# Designing a minibinder for Pseudomonas OsmE

The target is the osmotically-inducible lipoprotein OsmE from Pseudomonas.

Target sequence: MTQQLLAATGLLACLAGCAGMNETYRTFADQPLVAQVHKGMSQQEVQSIAGAPLATQARSADQGTCNDYQLSKAGRQQAYHVSFDVAGRVDHTGFTSCSERESEERARASTGYGGMGGGGY

Starting binder sequence: PEELRKEIRFYIRFLEFLYDLLTDLREKLERARGSAEEEFVRSQITGTIISIILASYELEEAIREYIREIHNQ

All structures and binding effects described here are computed predictions, not measurements.

1. The first design makes the substitution D24H in the binder's first helix and is predicted to bind worse than the starting sequence, our initial reference. D24 forms a hydrogen bond with target H92 and a salt bridge with target R101. Histidine yields no reliable bound model, so its contacts are unknown, though its ring may be too bulky here.

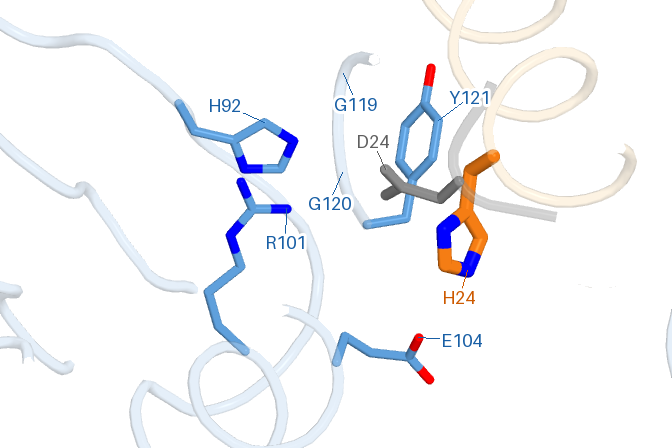
D24H near target H92, R101 and E104, with the old side chain in gray, the new one in orange and target residues in blue. Here and below, any dashes link polar atoms that lie close in one sampled model; the text goes by what most predictions agree on, which may be fewer bonds.

2. L54D and Y57K, in the second helix, are together predicted to be neutral. Neither position touches the target consistently before or after, which probably explains why charges are tolerated. The binder shifts and its F14 loses contact with target R26, but the reference stands.

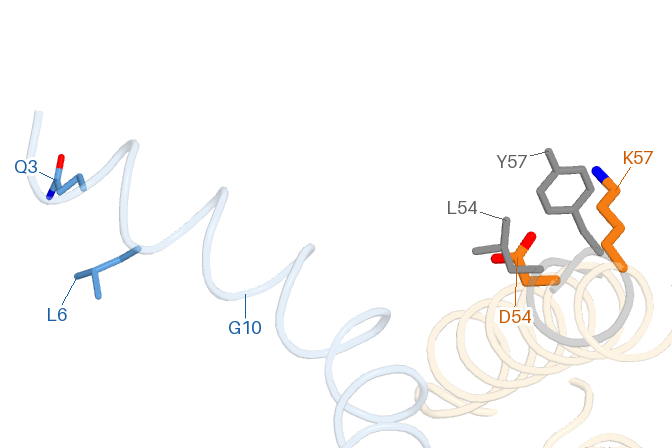
L54D and Y57K, shown with target Q3, L6 and G10.

3. With F10V and R33H, the modelled interface deteriorates sharply. Binder F10 rests against target Y25 and A29, while R33 sits in a loop with no lasting contact. Losing the aromatic ring is the likelier cause, but the paired changes and the lack of a trustworthy bound model leave this uncertain.

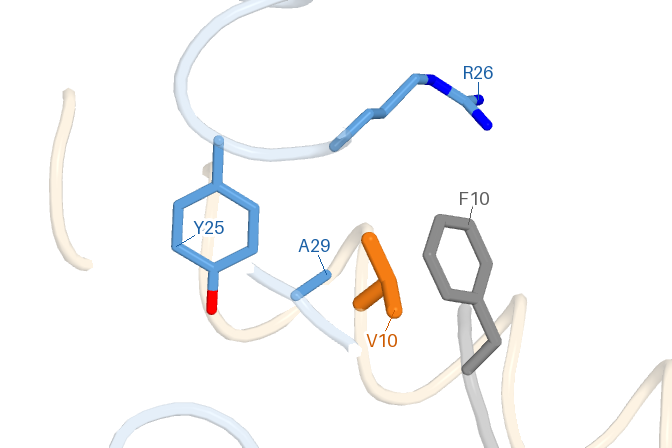
F10V beside target Y25, R26 and A29.

4. F14L, E27Q and R31Y, all in the first helix, are predicted to be beneficial. Leucine keeps the contact with target Y25 but gives up target R26. Glutamine trades a salt bridge to target R108 for a hydrogen bond and also touches Y113, while tyrosine lies against target A107 and T111, as arginine did. Binder F10 gains a backbone hydrogen bond to Y25, and other hydrogen bonds come and go. No single substitution can take the credit, and all three enter the new reference.

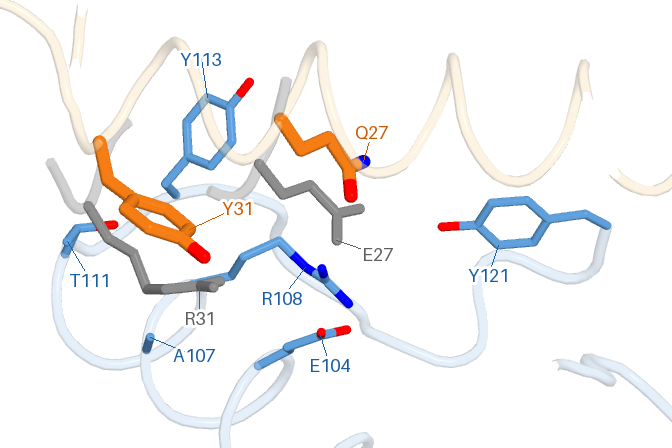
R31Y and E27Q near target A107, R108, T111 and Y113.

5. The next design combines L21Y and S51D and is predicted to bind better. Tyrosine meets target M21 as leucine did, perhaps offering the flexible methionine a broader surface. On the second helix, serine only grazes target C18 and N22, whereas aspartate settles against N22, a plausible polar partner. Both substitutions are carried forward.

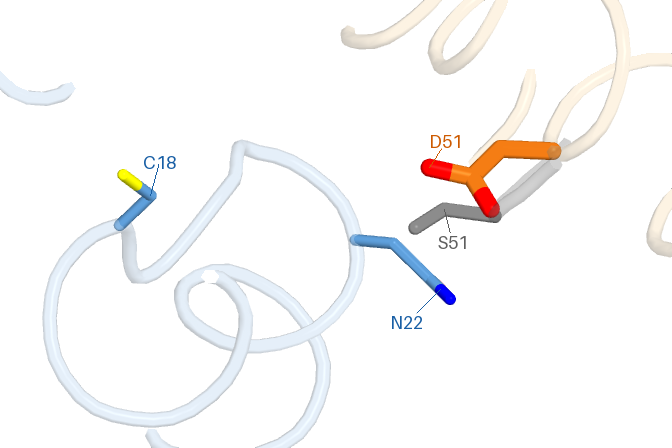
S51D beside target C18 and N22.

6. R26Q in the binder is predicted to be neutral. Neither side chain at this first-helix position keeps in touch with the target, so the charge appears to matter little. The reference is unchanged.

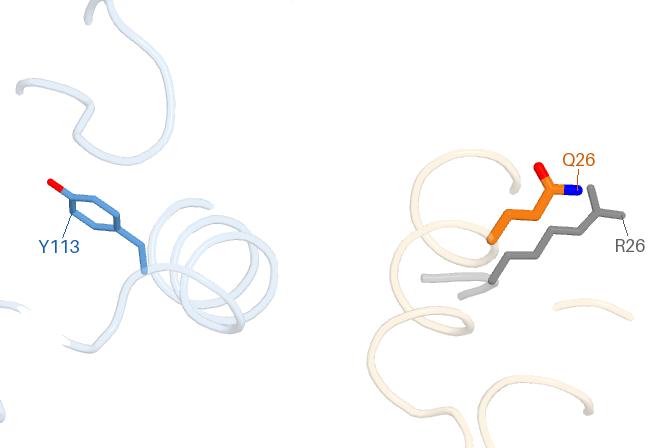
Binder R26Q, shown with target Y113.

7. The pair F10Y and L14F is predicted to be strongly deleterious. Tyrosine still meets target Y25 and A29 but loses target R26 and the backbone hydrogen bond to Y25. F14 touches Y25 as leucine did, yet the binder moves and its R13 comes away from that ring. An added hydroxyl and a larger neighbor may crowd the patch, though their effects cannot be separated.

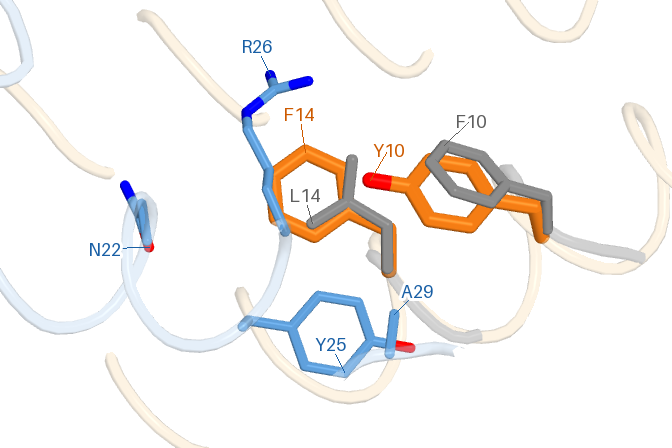
F10Y and L14F near target N22, Y25, R26 and A29, with the old binder laid onto the new pose.

8. F10L alone is predicted to bind much worse. Leucine retains contact with target Y25 but loses the backbone hydrogen bond and no longer reaches target R26 or A29. New contacts, including a salt bridge from binder E58 to target R26, do not compensate. The site seems to need the shape of phenylalanine as well as its hydrophobicity.

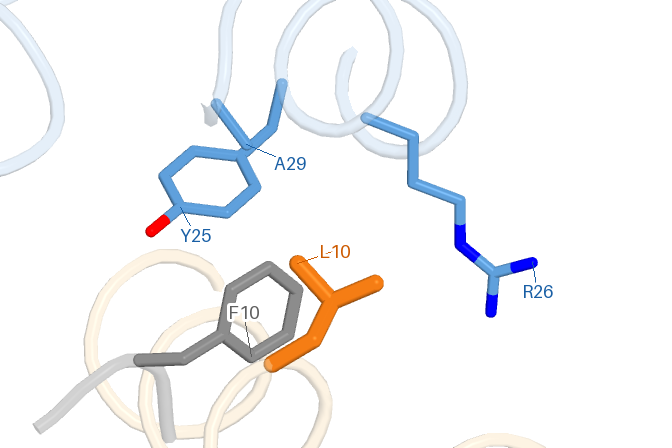
F10L beside target Y25, R26 and A29.

9. With F17I and R26Y, the modelled interface is about as good as before. Binder F17 nestles among target M21, Y25, V34, Y80 and F95. In a shifted pose, isoleucine keeps M21, Y25 and F95, which may be the contacts that matter most. Binder position 26 still has no stable partner, and neither substitution is kept.

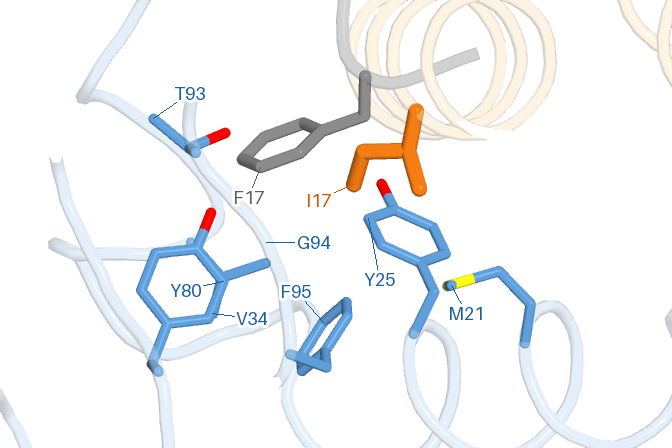
F17I among target M21, Y25, V34, Y80 and F95.

10. D24S is predicted to be beneficial. In the reference, aspartate pairs with target R101 but also sits close to the negatively charged target E104. Serine gives up the salt bridge and hydrogen-bonds to E104, so relief of charge repulsion is a plausible explanation, with its small size perhaps fitting where histidine did not. The binder shifts, and its R13 swaps a hydrogen bond with target H38 for one with T93. This design becomes the reference.

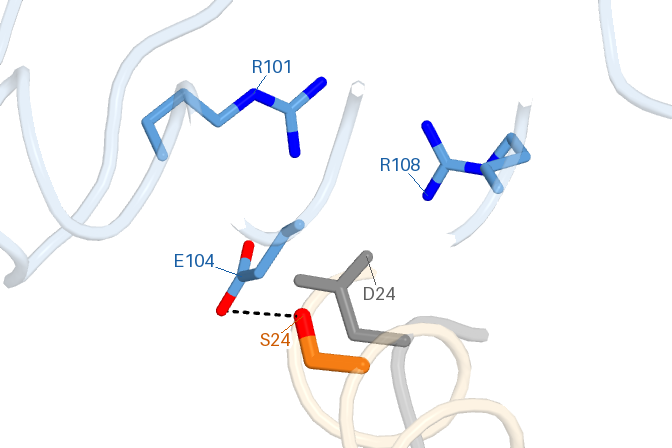
D24S near target R101, E104 and R108.

11. A design with L14F, L18F and Y31F is predicted to bind worse. Binder F14 and F18 each touch target N22 and Y25, with F18 also keeping M21, while position 31 moves from target A107 to T111. As the pose changes, binder F10 loses its backbone hydrogen bond to Y25, and binder R13 leaves Y25 and T93 while gaining bonds to A35 and H38. The extra bulk may displace the helix, but no one substitution can be blamed.

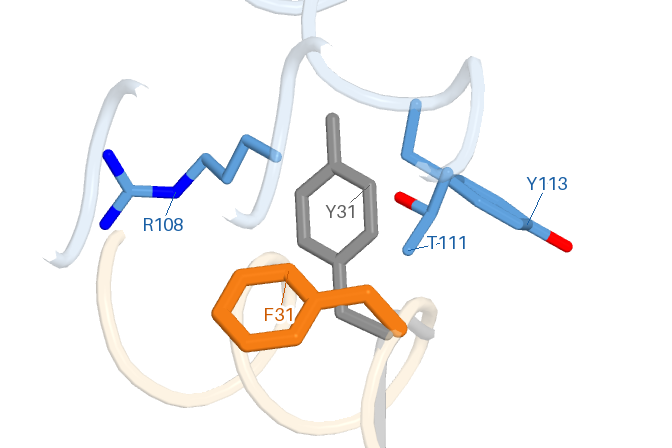
Y31F near target R108, T111 and Y113, with the old binder laid onto the new pose.

12. L14S with D51T makes the modelled interface deteriorate greatly. The new residues still touch target Y25 and N22, respectively, but binder F17 loses target M21 and binder L18 loses N22. Serine offers less nonpolar surface and threonine removes a charge, and either could loosen the fit.

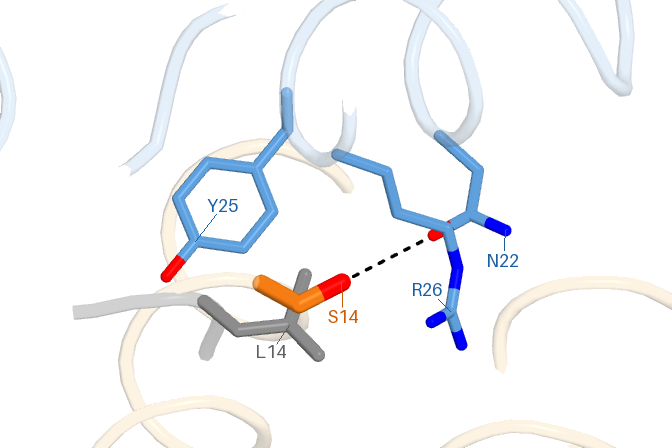
L14S beside target N22, Y25 and R26.

13. D51G is predicted to be strongly deleterious. With no side chain, the position loses target N22 and only brushes C18. The binder shifts, and its Q27 loses the hydrogen bond to target R108. Aspartate may help hold the binder's orientation, although glycine could also destabilize the helix.

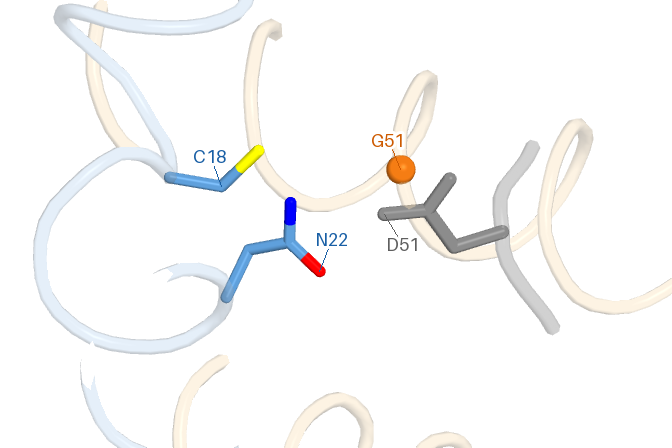
D51G beside target C18 and N22.

14. F10M is predicted to bind far worse. The backbone hydrogen bond to target Y25 survives, but the packing against target Y25, R26 and A29 disappears as the binder moves. That bond is evidently not enough, and a flexible chain seems a poor replacement for a flat ring.

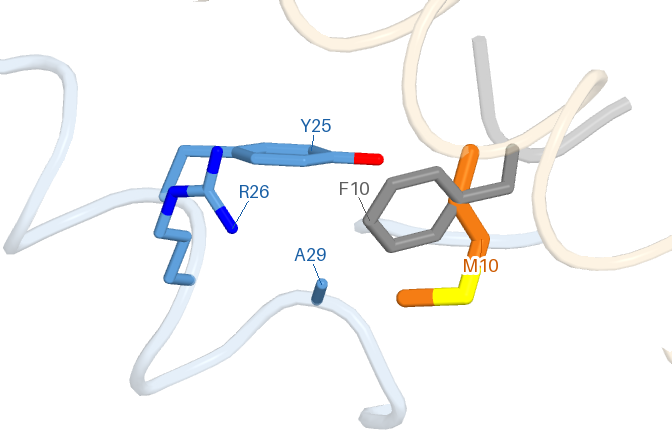
F10M beside target Y25, R26 and A29.

15. Under R13S and Y31W, the modelled interface deteriorates markedly. Binder R13 hydrogen-bonds to the backbone of target V34 and V37 and to Y80 and T93, while lying against Y25 and H38. Serine keeps only the Y25 contact. Tryptophan loses target A107, and binder Q27 loses its bond to R108. The arginine network is the more extensive loss, but either substitution may contribute.

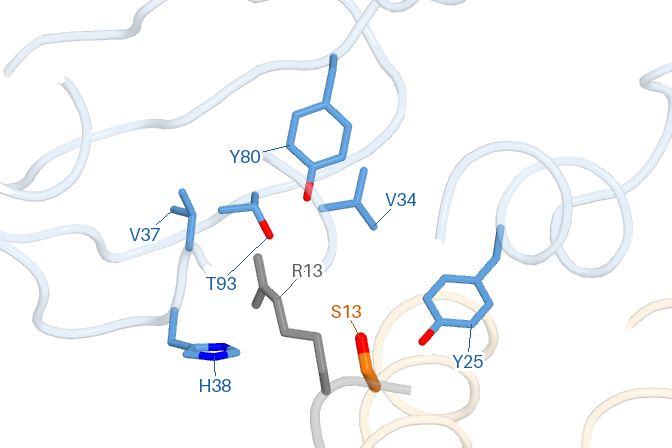
R13S among target Y25, V34, V37, H38, Y80 and T93.

16. R13M with D51Q is predicted to bind much worse. In a shifted pose, methionine touches target Y25, A35 and H38, but its side chain cannot donate arginine's hydrogen bonds. Glutamine stays against target N22 and adds a hydrogen bond to it. This again suggests that position 13 needs arginine's polar tip, although the lost charge at position 51 may also count.

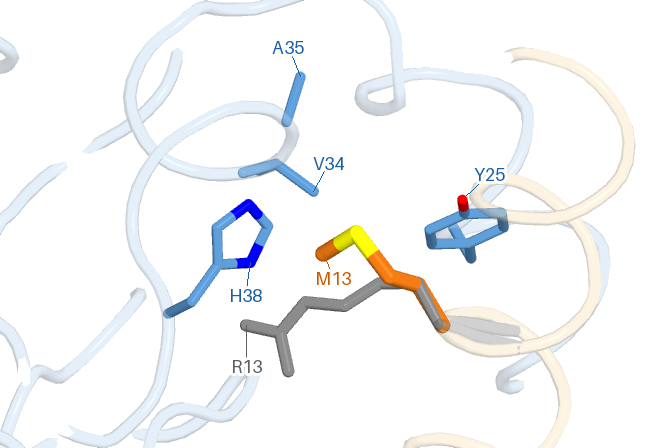
R13M near target Y25, V34, A35 and H38, with the old binder laid onto the new pose.

The best design overall is design 10, which carries F14L, L21Y, D24S, E27Q, R31Y and S51D. It has a confidently modelled interface and is predicted to bind far better than the starting binder.

Final binder sequence: PEELRKEIRFYIRLLEFLYDYLTSLRQKLEYARGSAEEEFVRSQITGTIIDIILASYELEEAIREYIREIHNQ

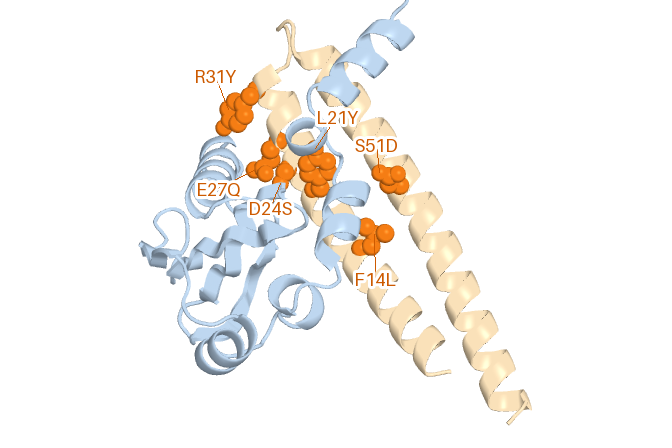
The final complex, with the target in pale blue, the binder in pale orange and side chains that differ from the start as orange spheres.

For this target, the predictions favor a helix anchored around target Y25. Binder position 10 wants phenylalanine, as every design that replaces it fares much worse. Position 13 favors arginine, which reaches the target backbone at V34 and V37, though it is only ever replaced alongside another residue. Positions 14, 17, 18 and 21 supply nonpolar surface around target M21, N22 and Y25. Leucine is preferred at 14 and 18, phenylalanine or isoleucine serves at 17, and the best design has tyrosine at 21.

Further along, the predictions favor a small, uncharged hydrogen-bonding residue at binder position 24, facing target E104. Glutamine at 27 against target R108, tyrosine at 31 against A107 and aspartate at 51 against N22 are also favored, though each arrives with other substitutions. Binder positions 26, 54 and 57 appear tolerant. The models argue against histidine or a negative charge at 24, glycine at 51, serine or extra aromatic bulk at 14, and any trade of the R13 hydrogen bonds for packing alone.